The binder covered a patch made mostly of loops on ribosomal RNA small subunit methyltransferase D, from a Gammaproteobacteria bacterium. Aromatic and aliphatic side chains lay there among polar and charged ones.

Target sequence: MTTKGKIRIIGGRYRGRKISVVHEEIRPTSDRVRETLFNWLNPKLVNKSCLDLFAGTGILGIEALSRGAKKVVFVDHRQDIVSEIKNQVTTLQLKNASVIFSDSLSYLENPKHLDPFDIIFLDPPFGVYSLEKLLEHIDKTKSLKPQGMVYYEFSQPLQKKMISNSWDNYRESHAGNVYYGLLTKKTLNKI

Starting binder, a 64-residue minibinder: MKPWKDMTYMEYKIEFEKPKYKAIRILFKMNADGLITQEELKELADSLDGARRAFLKRMRRASQ

Folding the sequences together gives this model.
């Protein structure tokens, strides 16, 4: 890969540090969107486990580590992406980062009931994945802890039919045509 | 789906990427089932991503 850009870490221990990104074809989450997201997560993120399921530039997972996440698992099906995130993890000396070469859905389906996450970031390529289907996979595989949160970033507004009754809409916003938010897993207290 | 001639660069990208991501998932499943090796998986996945990049580069020129 001969073309690289830079993205700045906005907050936490590594605030102001820049990471190299491999790909102009990857839409990075904007500084404004990231600042909003991590303001919503503060202080809930500290000592939490996170999954960056469509890692891309890795900026969401790296920002989480900078702000006190206990560990982050990064998943991407592209070897060049995985290699670059590994390089950034090493350069920043991030100790609790695992970078996995896998298809995102295959990753969710493989580790059943093992090491569920507190927070899952869903920033898939626009138009390719259904939020409803991704949430269904997360539920079926029990990849999210009780009262865990899912961040989503999509090209259309969240519609009620896109989520099941198992999820609460905790926060939502948009920046231009990018719609993003946090969903929380409902606690079932039924007799 | 709207006619192909009316599609934007981003719409072409989406329609190309959908089947590519399905193919990627199949390759990872075949590897998990022992039907292809890890080295074969990496080679095939790289080839699919290479084809995607070449397609999008060509479409970007055509849309200018």
């Amino acid at each position: 890969m001969t073309t690289k850009g830079k993205i700045r870490i906005i907050g936490g221990r590594y605030r102001g540090r820049k990471i190299s990104v491999v790909h102009e074809e990857i839409r990075p989450t904007s500084d404004r969107v990231r600042e909003t997201l991590f303001n919503w997560l503060n202080p809930k993120l500290v000592n939490k486990s996170c999954l960056d399921l469509f890692a891309g530039t890795g900026i969401l997972g790296i920002e989480a580590l900078s702000r006190g996440a206990k560990k982050v698992v990064f998943v991407d099906h592209r070897q060049d992406i995985v290699s670059e995130i590994k390089n950034q993890v090493t350069t920043l000396q991030l100790k609790n980062a695992s970078v996995i070469f896998s298809d995102s859905l295959s990753y969710l389906e493989n580790p059943k009931h093992l090491d569920p996450f507190d927070i899952i970031f869903l920033d898939p390529p626009f138009g390719v994945y259904s939020l409803e289907k991704l949430l269904e996979h997360i539920d079926k595989t029990k990849s999210l802890k009780p009262q865990g949160m899912v961040y989503y970033e999509f090209s259309q507004p969240l519609q009620k039919k896109m989520i099941s009754n198992s999820w609460d809409n905790y926060r939502e916003s948009h920046a231009g045509n990018v719609y993003y938010g946090l969903l929380t897993k409902k606690t079932l207290n039924k007799i | 789906m709207k006619p192909w001639k009316d599609m934007t660069y981003m719409e072409y990208k989406i329609e190309f990427e959908k089947p590519k991501y399905k193919a990627i998932r199949i390759l990872f499943k075949m590897n998990a089932d022992g039907l292809i090796t890890q080295e074969e998986l990496k080679e095939l996945a790289d080839s699919l991503d290479g084809a995607r990049r070449a397609f999008l580069k060509r479409m970007r020129r055509a849309s200018q």

The binder's first helix lay across target His77, the stretch from Phe101 to Glu109 and the loop from Pro125 to Tyr129. Its second helix ran past target Phe101, Gln79, Arg78 and Asp80 toward Glu25. All the complexes described here were computer models, and every outcome was a prediction drawn from them, not a measurement.

## Mutant 1: position 32

Changing binder Ala32 to Gly left predicted binding unchanged. Neither residue made lasting contact with the target from this point in the first helix. Glycine usually makes a helix less stable, but no cost was apparent, and the starting design remained the running best.

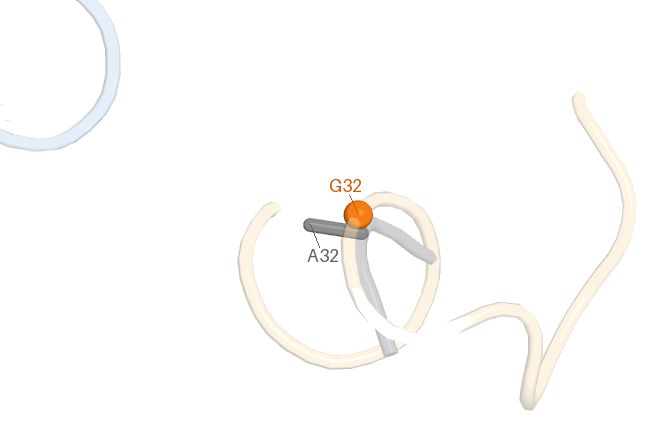
Ala32 to Gly, with no target residue near enough to draw; close-ups show old side chains in gray, new ones in orange and target residues in blue. Dashes in these pictures mark polar contacts in a single prediction; only those that persist from model to model count as bonds in the text.

## Mutant 2: positions 13 and 49

With Lys13 to Asn and Asp49 to Trp, predicted binding was far weaker. Lys13, in the first helix, had only grazed target Glu25, while Asp49, in the second, had formed a salt bridge with target Arg78. The mutant could not be placed reliably on the target. A bulky indole may have fitted poorly where a small carboxylate had been, but the two edits could not be judged separately.

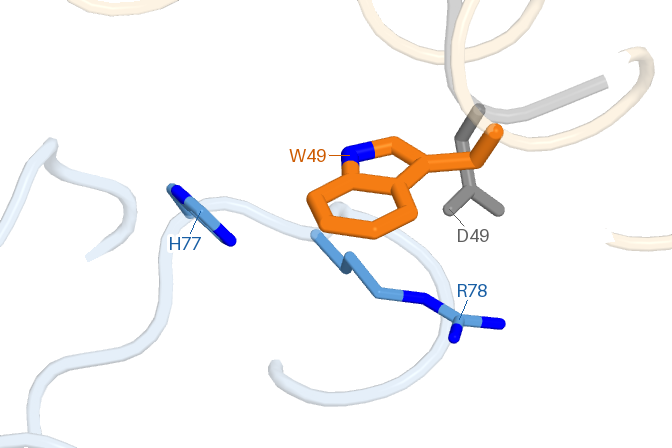
Asp49 to Trp, with target His77 and Arg78.

## Mutant 3: position 46

The edit Asp46 to Asn made no appreciable difference to predicted binding. The aspartate, in the second helix, had hydrogen-bonded to target Gln79, whereas the similarly sized amide found no steady partner. That bond therefore seemed to contribute little.

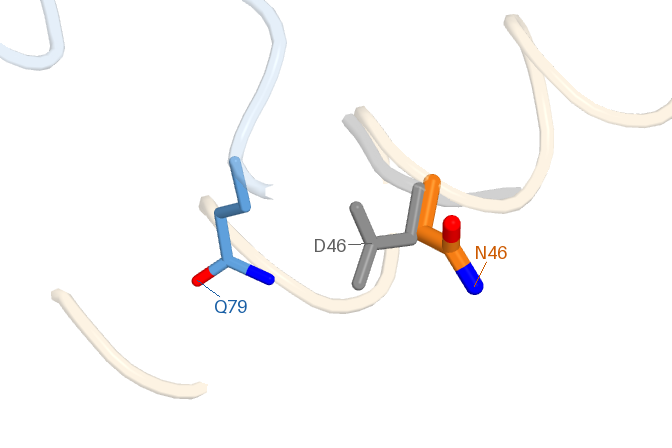
Asp46 to Asn, with target Gln79.

## Mutant 4: position 52

Predicted binding was also unchanged by Arg52 to Leu. Leucine removed a positive charge of the second helix from the neighborhood of target Arg78 and made no lasting contact itself. Meanwhile, binder Asp49 traded its salt bridge with Arg78 for a hydrogen bond to target His77, and binder Lys20 lost its own bond to that histidine. Any relief of repulsion may have been offset by this rearrangement.

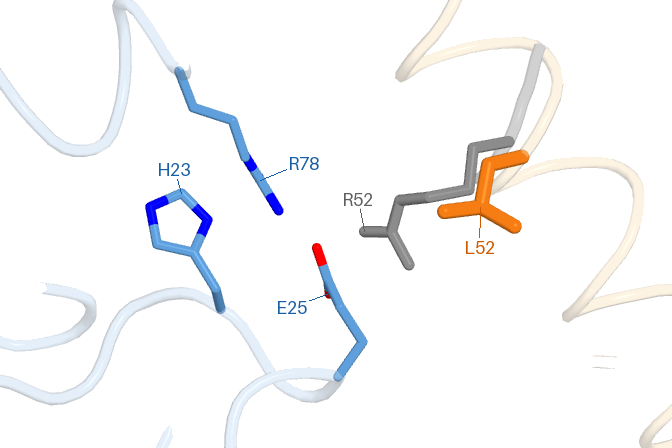
Arg52 to Leu, with target His23, Glu25 and Arg78.

## Mutant 5: position 53

A mutant carrying Arg53 to Lys was predicted to bind about as tightly as the running best. The lysine, in the second helix, formed a new salt bridge with target Asp80 but remained near the positive Arg78, as the arginine had been. Exposed salt bridges compete with water, which may explain why this one added so little.

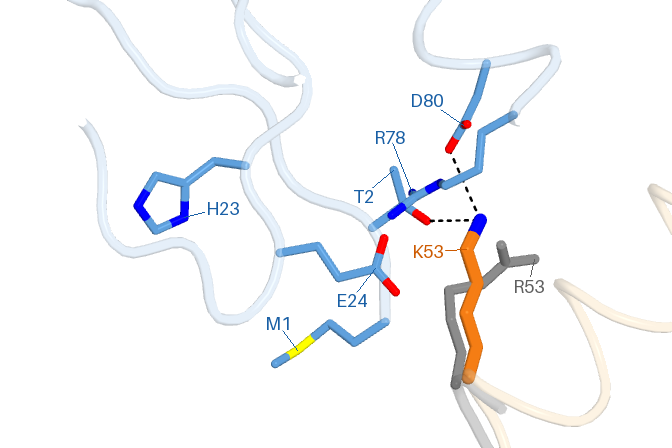
Arg53 to Lys, with target residues including His23, Arg78 and Asp80.

## Mutant 6: positions 52 and 56

Together, Arg52 to Gln and Leu56 to Glu produced neither a predicted gain nor a loss. Glutamine took the charge away from target Arg78, and the glutamate, a helical turn along, only brushed target Glu25, as the leucine had. Binder Asp49 and Lys20 changed their contacts as in mutant 4, and binder Glu17 settled against target Val128. Again, removing the apparent repulsion brought no net benefit.

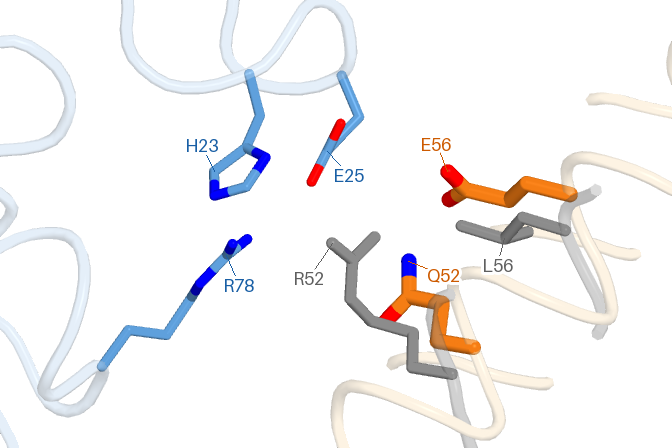
Arg52 to Gln and Leu56 to Glu, with target His23, Glu25 and Arg78.

## Mutant 7: positions 41 and 46

Combining Leu41 to Lys with Asp46 to Pro caused a large predicted loss. Leu41 had rested against target Phe101 and Asp46 had bonded to Gln79, but the mutant had no dependable binding orientation. Lysine brought a charge to a nonpolar contact, and proline, which lacks a backbone amide hydrogen, could have disrupted the second helix. Either might have been responsible.

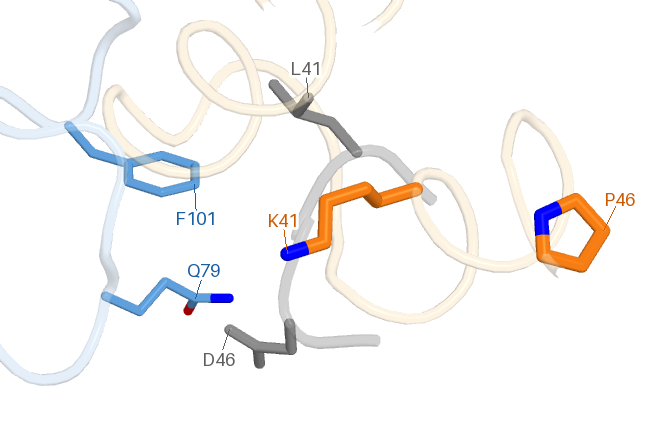
Leu41 to Lys and Asp46 to Pro, laid onto the earlier design's pose, with target Gln79 and Phe101.

## Mutant 8: position 28

The single edit Phe28 to Gln greatly reduced predicted binding. From the first helix, the phenyl ring had nestled among target His77, Phe101, Ser102 and Asp103. With glutamine, the model offered no trustworthy arrangement of the complex. A flexible, polar amide presumably could not replace the broad nonpolar face of the ring, which marked Phe28 as a likely anchor.

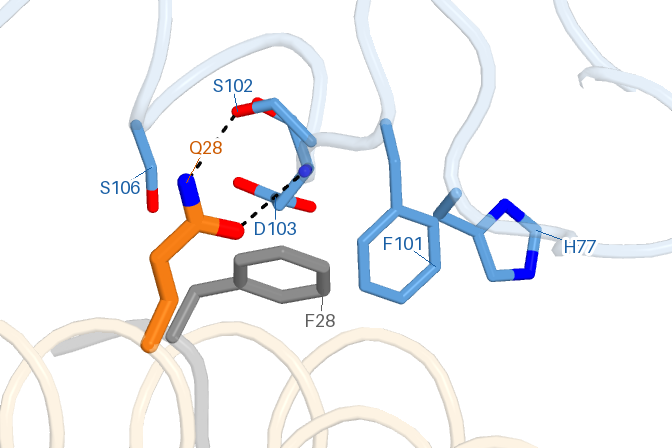
Phe28 to Gln, with target His77, Phe101, Ser102, Asp103 and Ser106.

## Mutant 9: position 12

Changing Tyr12 to Arg improved predicted binding. Neither side chain engaged the target consistently from this site in the first helix, so the contacts did not explain the gain. Arg12 was carried forward in the new running best.

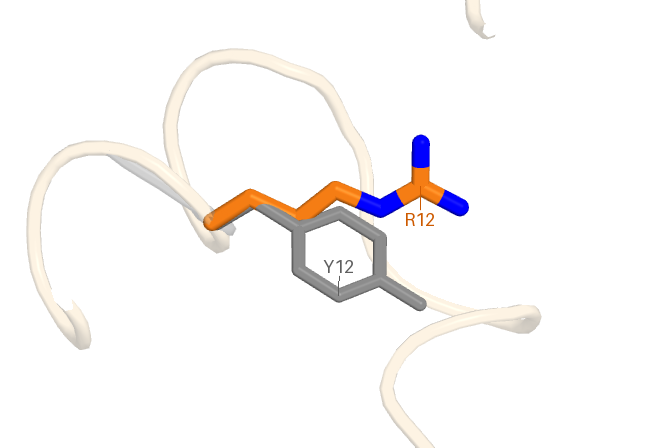
Tyr12 to Arg, with no target residue near enough to draw.

## Mutant 10: position 21

With Tyr21 to Thr, predicted binding stayed level with the running best. The tyrosine had reached from the first helix to target His77, Pro125, Val128 and Tyr129; the shorter threonine retained only Val128 and Tyr129. Binder Lys13 gained a salt bridge with target Glu25, and binder Glu17 met Val128, perhaps in compensation. Tyrosine stayed, although its ring appeared dispensable.

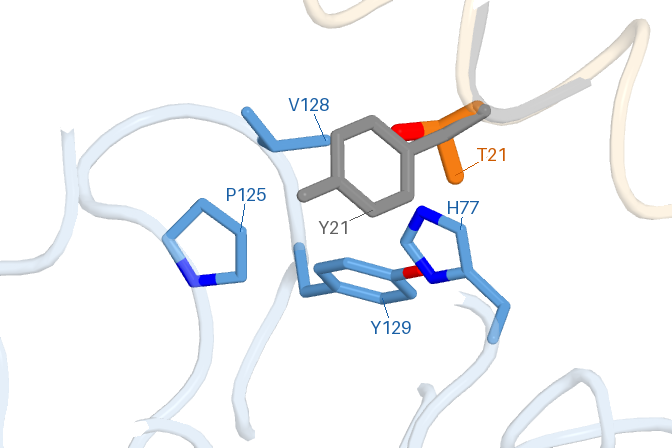
Tyr21 to Thr, with target His77, Pro125, Val128 and Tyr129.

## Mutant 11: positions 42 and 52

The mutant with Lys42 to Leu and Arg52 to Tyr was predicted to bind more weakly. In the second helix, leucine preserved the lysine's packing against target Gln79 and Phe101, while tyrosine found no stable partner. Binder Arg53 gained a salt bridge with target Glu25, but hydrogen bonds from binder Tyr9 to Glu25 and from Lys20 to His77 disappeared. Those losses may have mattered, though neither edit could be singled out.

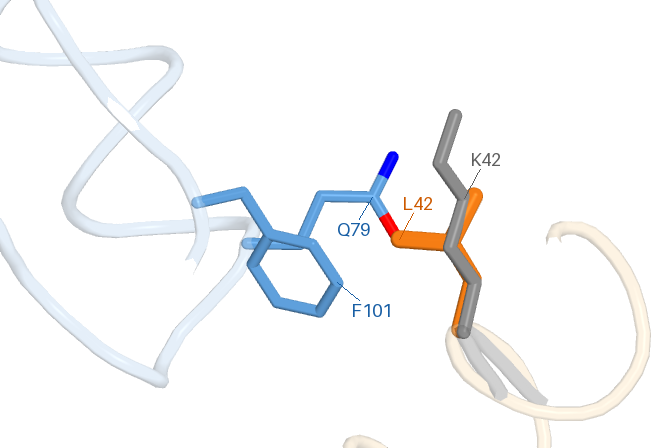
Lys42 to Leu, with target Gln79 and Phe101.

## Mutant 12: positions 46 and 49

Pairing Asp46 to Asn with Asp49 to Glu gave a predicted gain. Position 46 only skimmed target Gln79, both before and after. Glu49 still lay against target Arg78 without the salt bridge, but its longer side chain no longer held a negative charge near target Asp80. Binder Arg53 now paired with Asp80, while Tyr9 lost its bond to Glu25.

A better arrangement of charges around Asp80 was a plausible explanation. Asn46 alone had been neutral in an earlier background, but Glu49 was never tested alone, so the credit belonged to the pair. Both edits entered the running best.

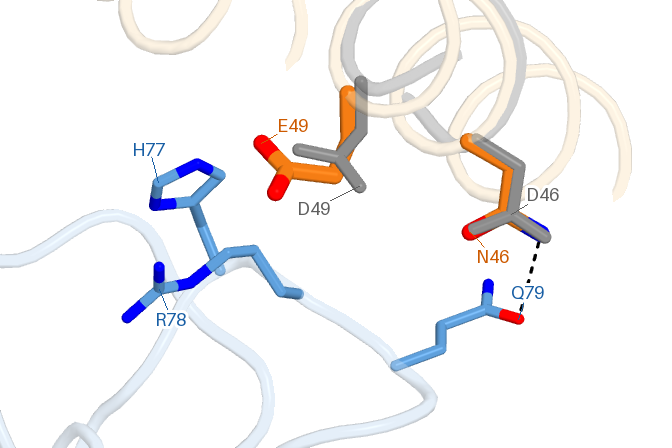
Asp46 to Asn and Asp49 to Glu, with target His77, Arg78 and Gln79.

## Mutant 13: position 20

Predicted binding was stronger after Lys20 to Tyr. The lysine, in the first helix, had offered target His77 a hydrogen bond; tyrosine kept such a bond and also lay against the histidine. A rigid ring bearing a hydroxyl probably suited a partner that was itself both aromatic and polar. Tyr20 joined the running best.

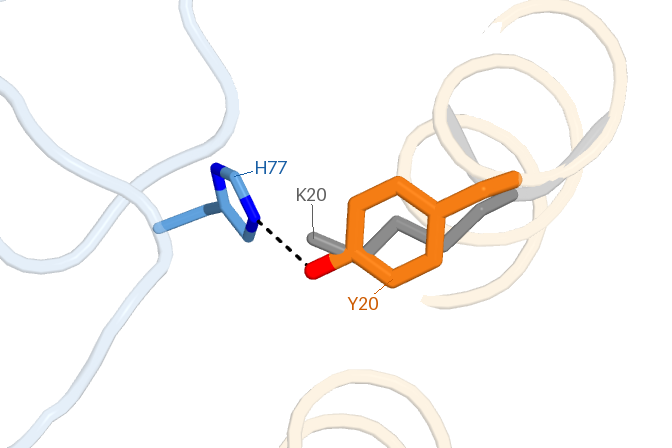
Lys20 to Tyr, with target His77.

## Mutant 14: positions 53 and 56

Arg53 to Lys, together with Leu56 to Arg, reduced predicted binding. By now binder Arg53 was packed against target His23 and hydrogen-bonded to it, besides pairing with Asp80. Lysine kept the salt bridge but lost His23. Arg56 made closer contact with target Glu25, while binder Arg60 lost a salt bridge with Glu24.

Lysine had been tolerated in mutant 5, when there was no His23 contact to lose. The broad guanidinium group may since have become useful, although Arg56 could equally have caused the loss.

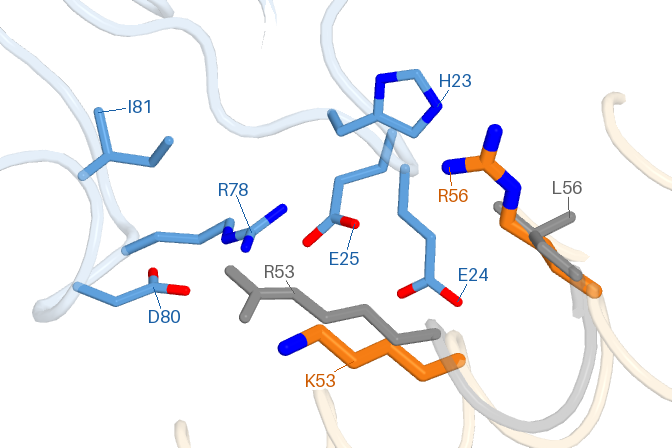
Arg53 to Lys and Leu56 to Arg, with target residues including His23, Glu24, Glu25 and Asp80.

## Mutant 15: position 49

The edit Glu49 to Tyr led to a predicted loss. Tyrosine remained against target Arg78 and added hydrogen bonds to both Arg78 and Glu25. However, binder Arg53, a turn away, lost its hold on target His23 and Asp80. The large, uncharged ring seemed to have gained its contacts at the expense of more useful ones nearby.

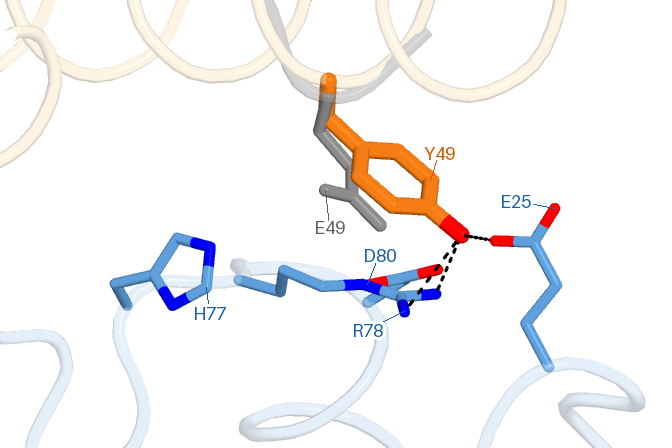
Glu49 to Tyr, with target Glu25, His77, Arg78 and Asp80.

## Mutant 16: positions 38 and 58

Gln38 to Glu and Arg58 to Ile together left predicted binding unchanged. Position 38 stayed at the fringe of target Phe101, and position 58 had no regular contact in either form. These peripheral sites on the second helix appeared to tolerate the changes in charge, and neither edit was kept.

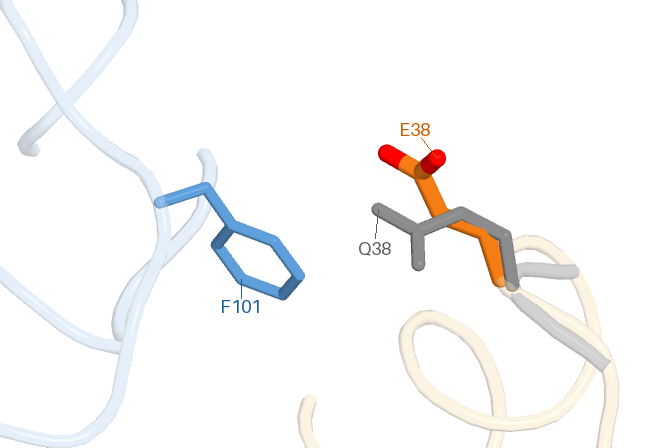
Gln38 to Glu, with target Phe101.

## What the predictions favored

The best design overall was mutant 13, carrying Tyr12 to Arg, Lys20 to Tyr, Asp46 to Asn and Asp49 to Glu. It was predicted to bind far more tightly than the starting design, through a confidently modeled interface.

Final binder: MKPWKDMTYMERKIEFEKPYYKAIRILFKMNADGLITQEELKELANSLEGARRAFLKRMRRASQ

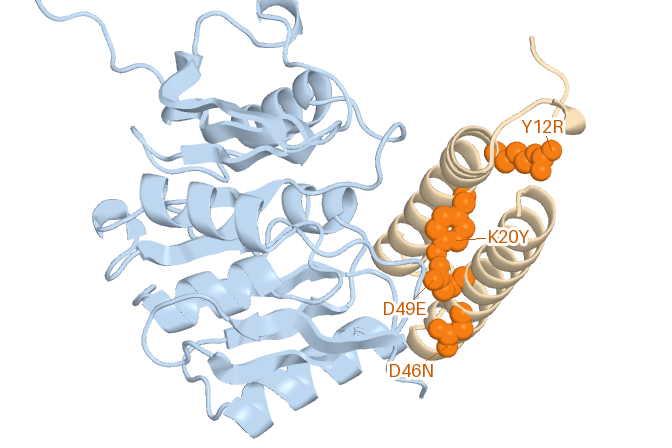
The final complex, with the target in pale blue, the binder in pale orange and the side chains that differ from the start as orange spheres.

The predictions favored aromatic side chains around target His77 and Phe101: phenylalanine at binder position 28 and a hydrogen-bonding tyrosine at 20. Nonpolar Ile24 and Leu41 supported this patch, and Arg25 paired with target Glu109, though none was tested alone. Along the second helix, the favored combination was Asn46 by target Gln79, Glu49 against Arg78, and Arg53 reaching His23 and Asp80, with Arg60 meeting Glu24 and Glu25. Arg12 was preferred for no evident reason, while positions 21, 32 and 52 accepted smaller residues.

The models argued against a polar replacement for Phe28 and a bulky ring at 49. Less certainly, they also argued against a charge at 41 or proline within the second helix. Added contacts were worth little when they came at the cost of those a neighboring residue already made.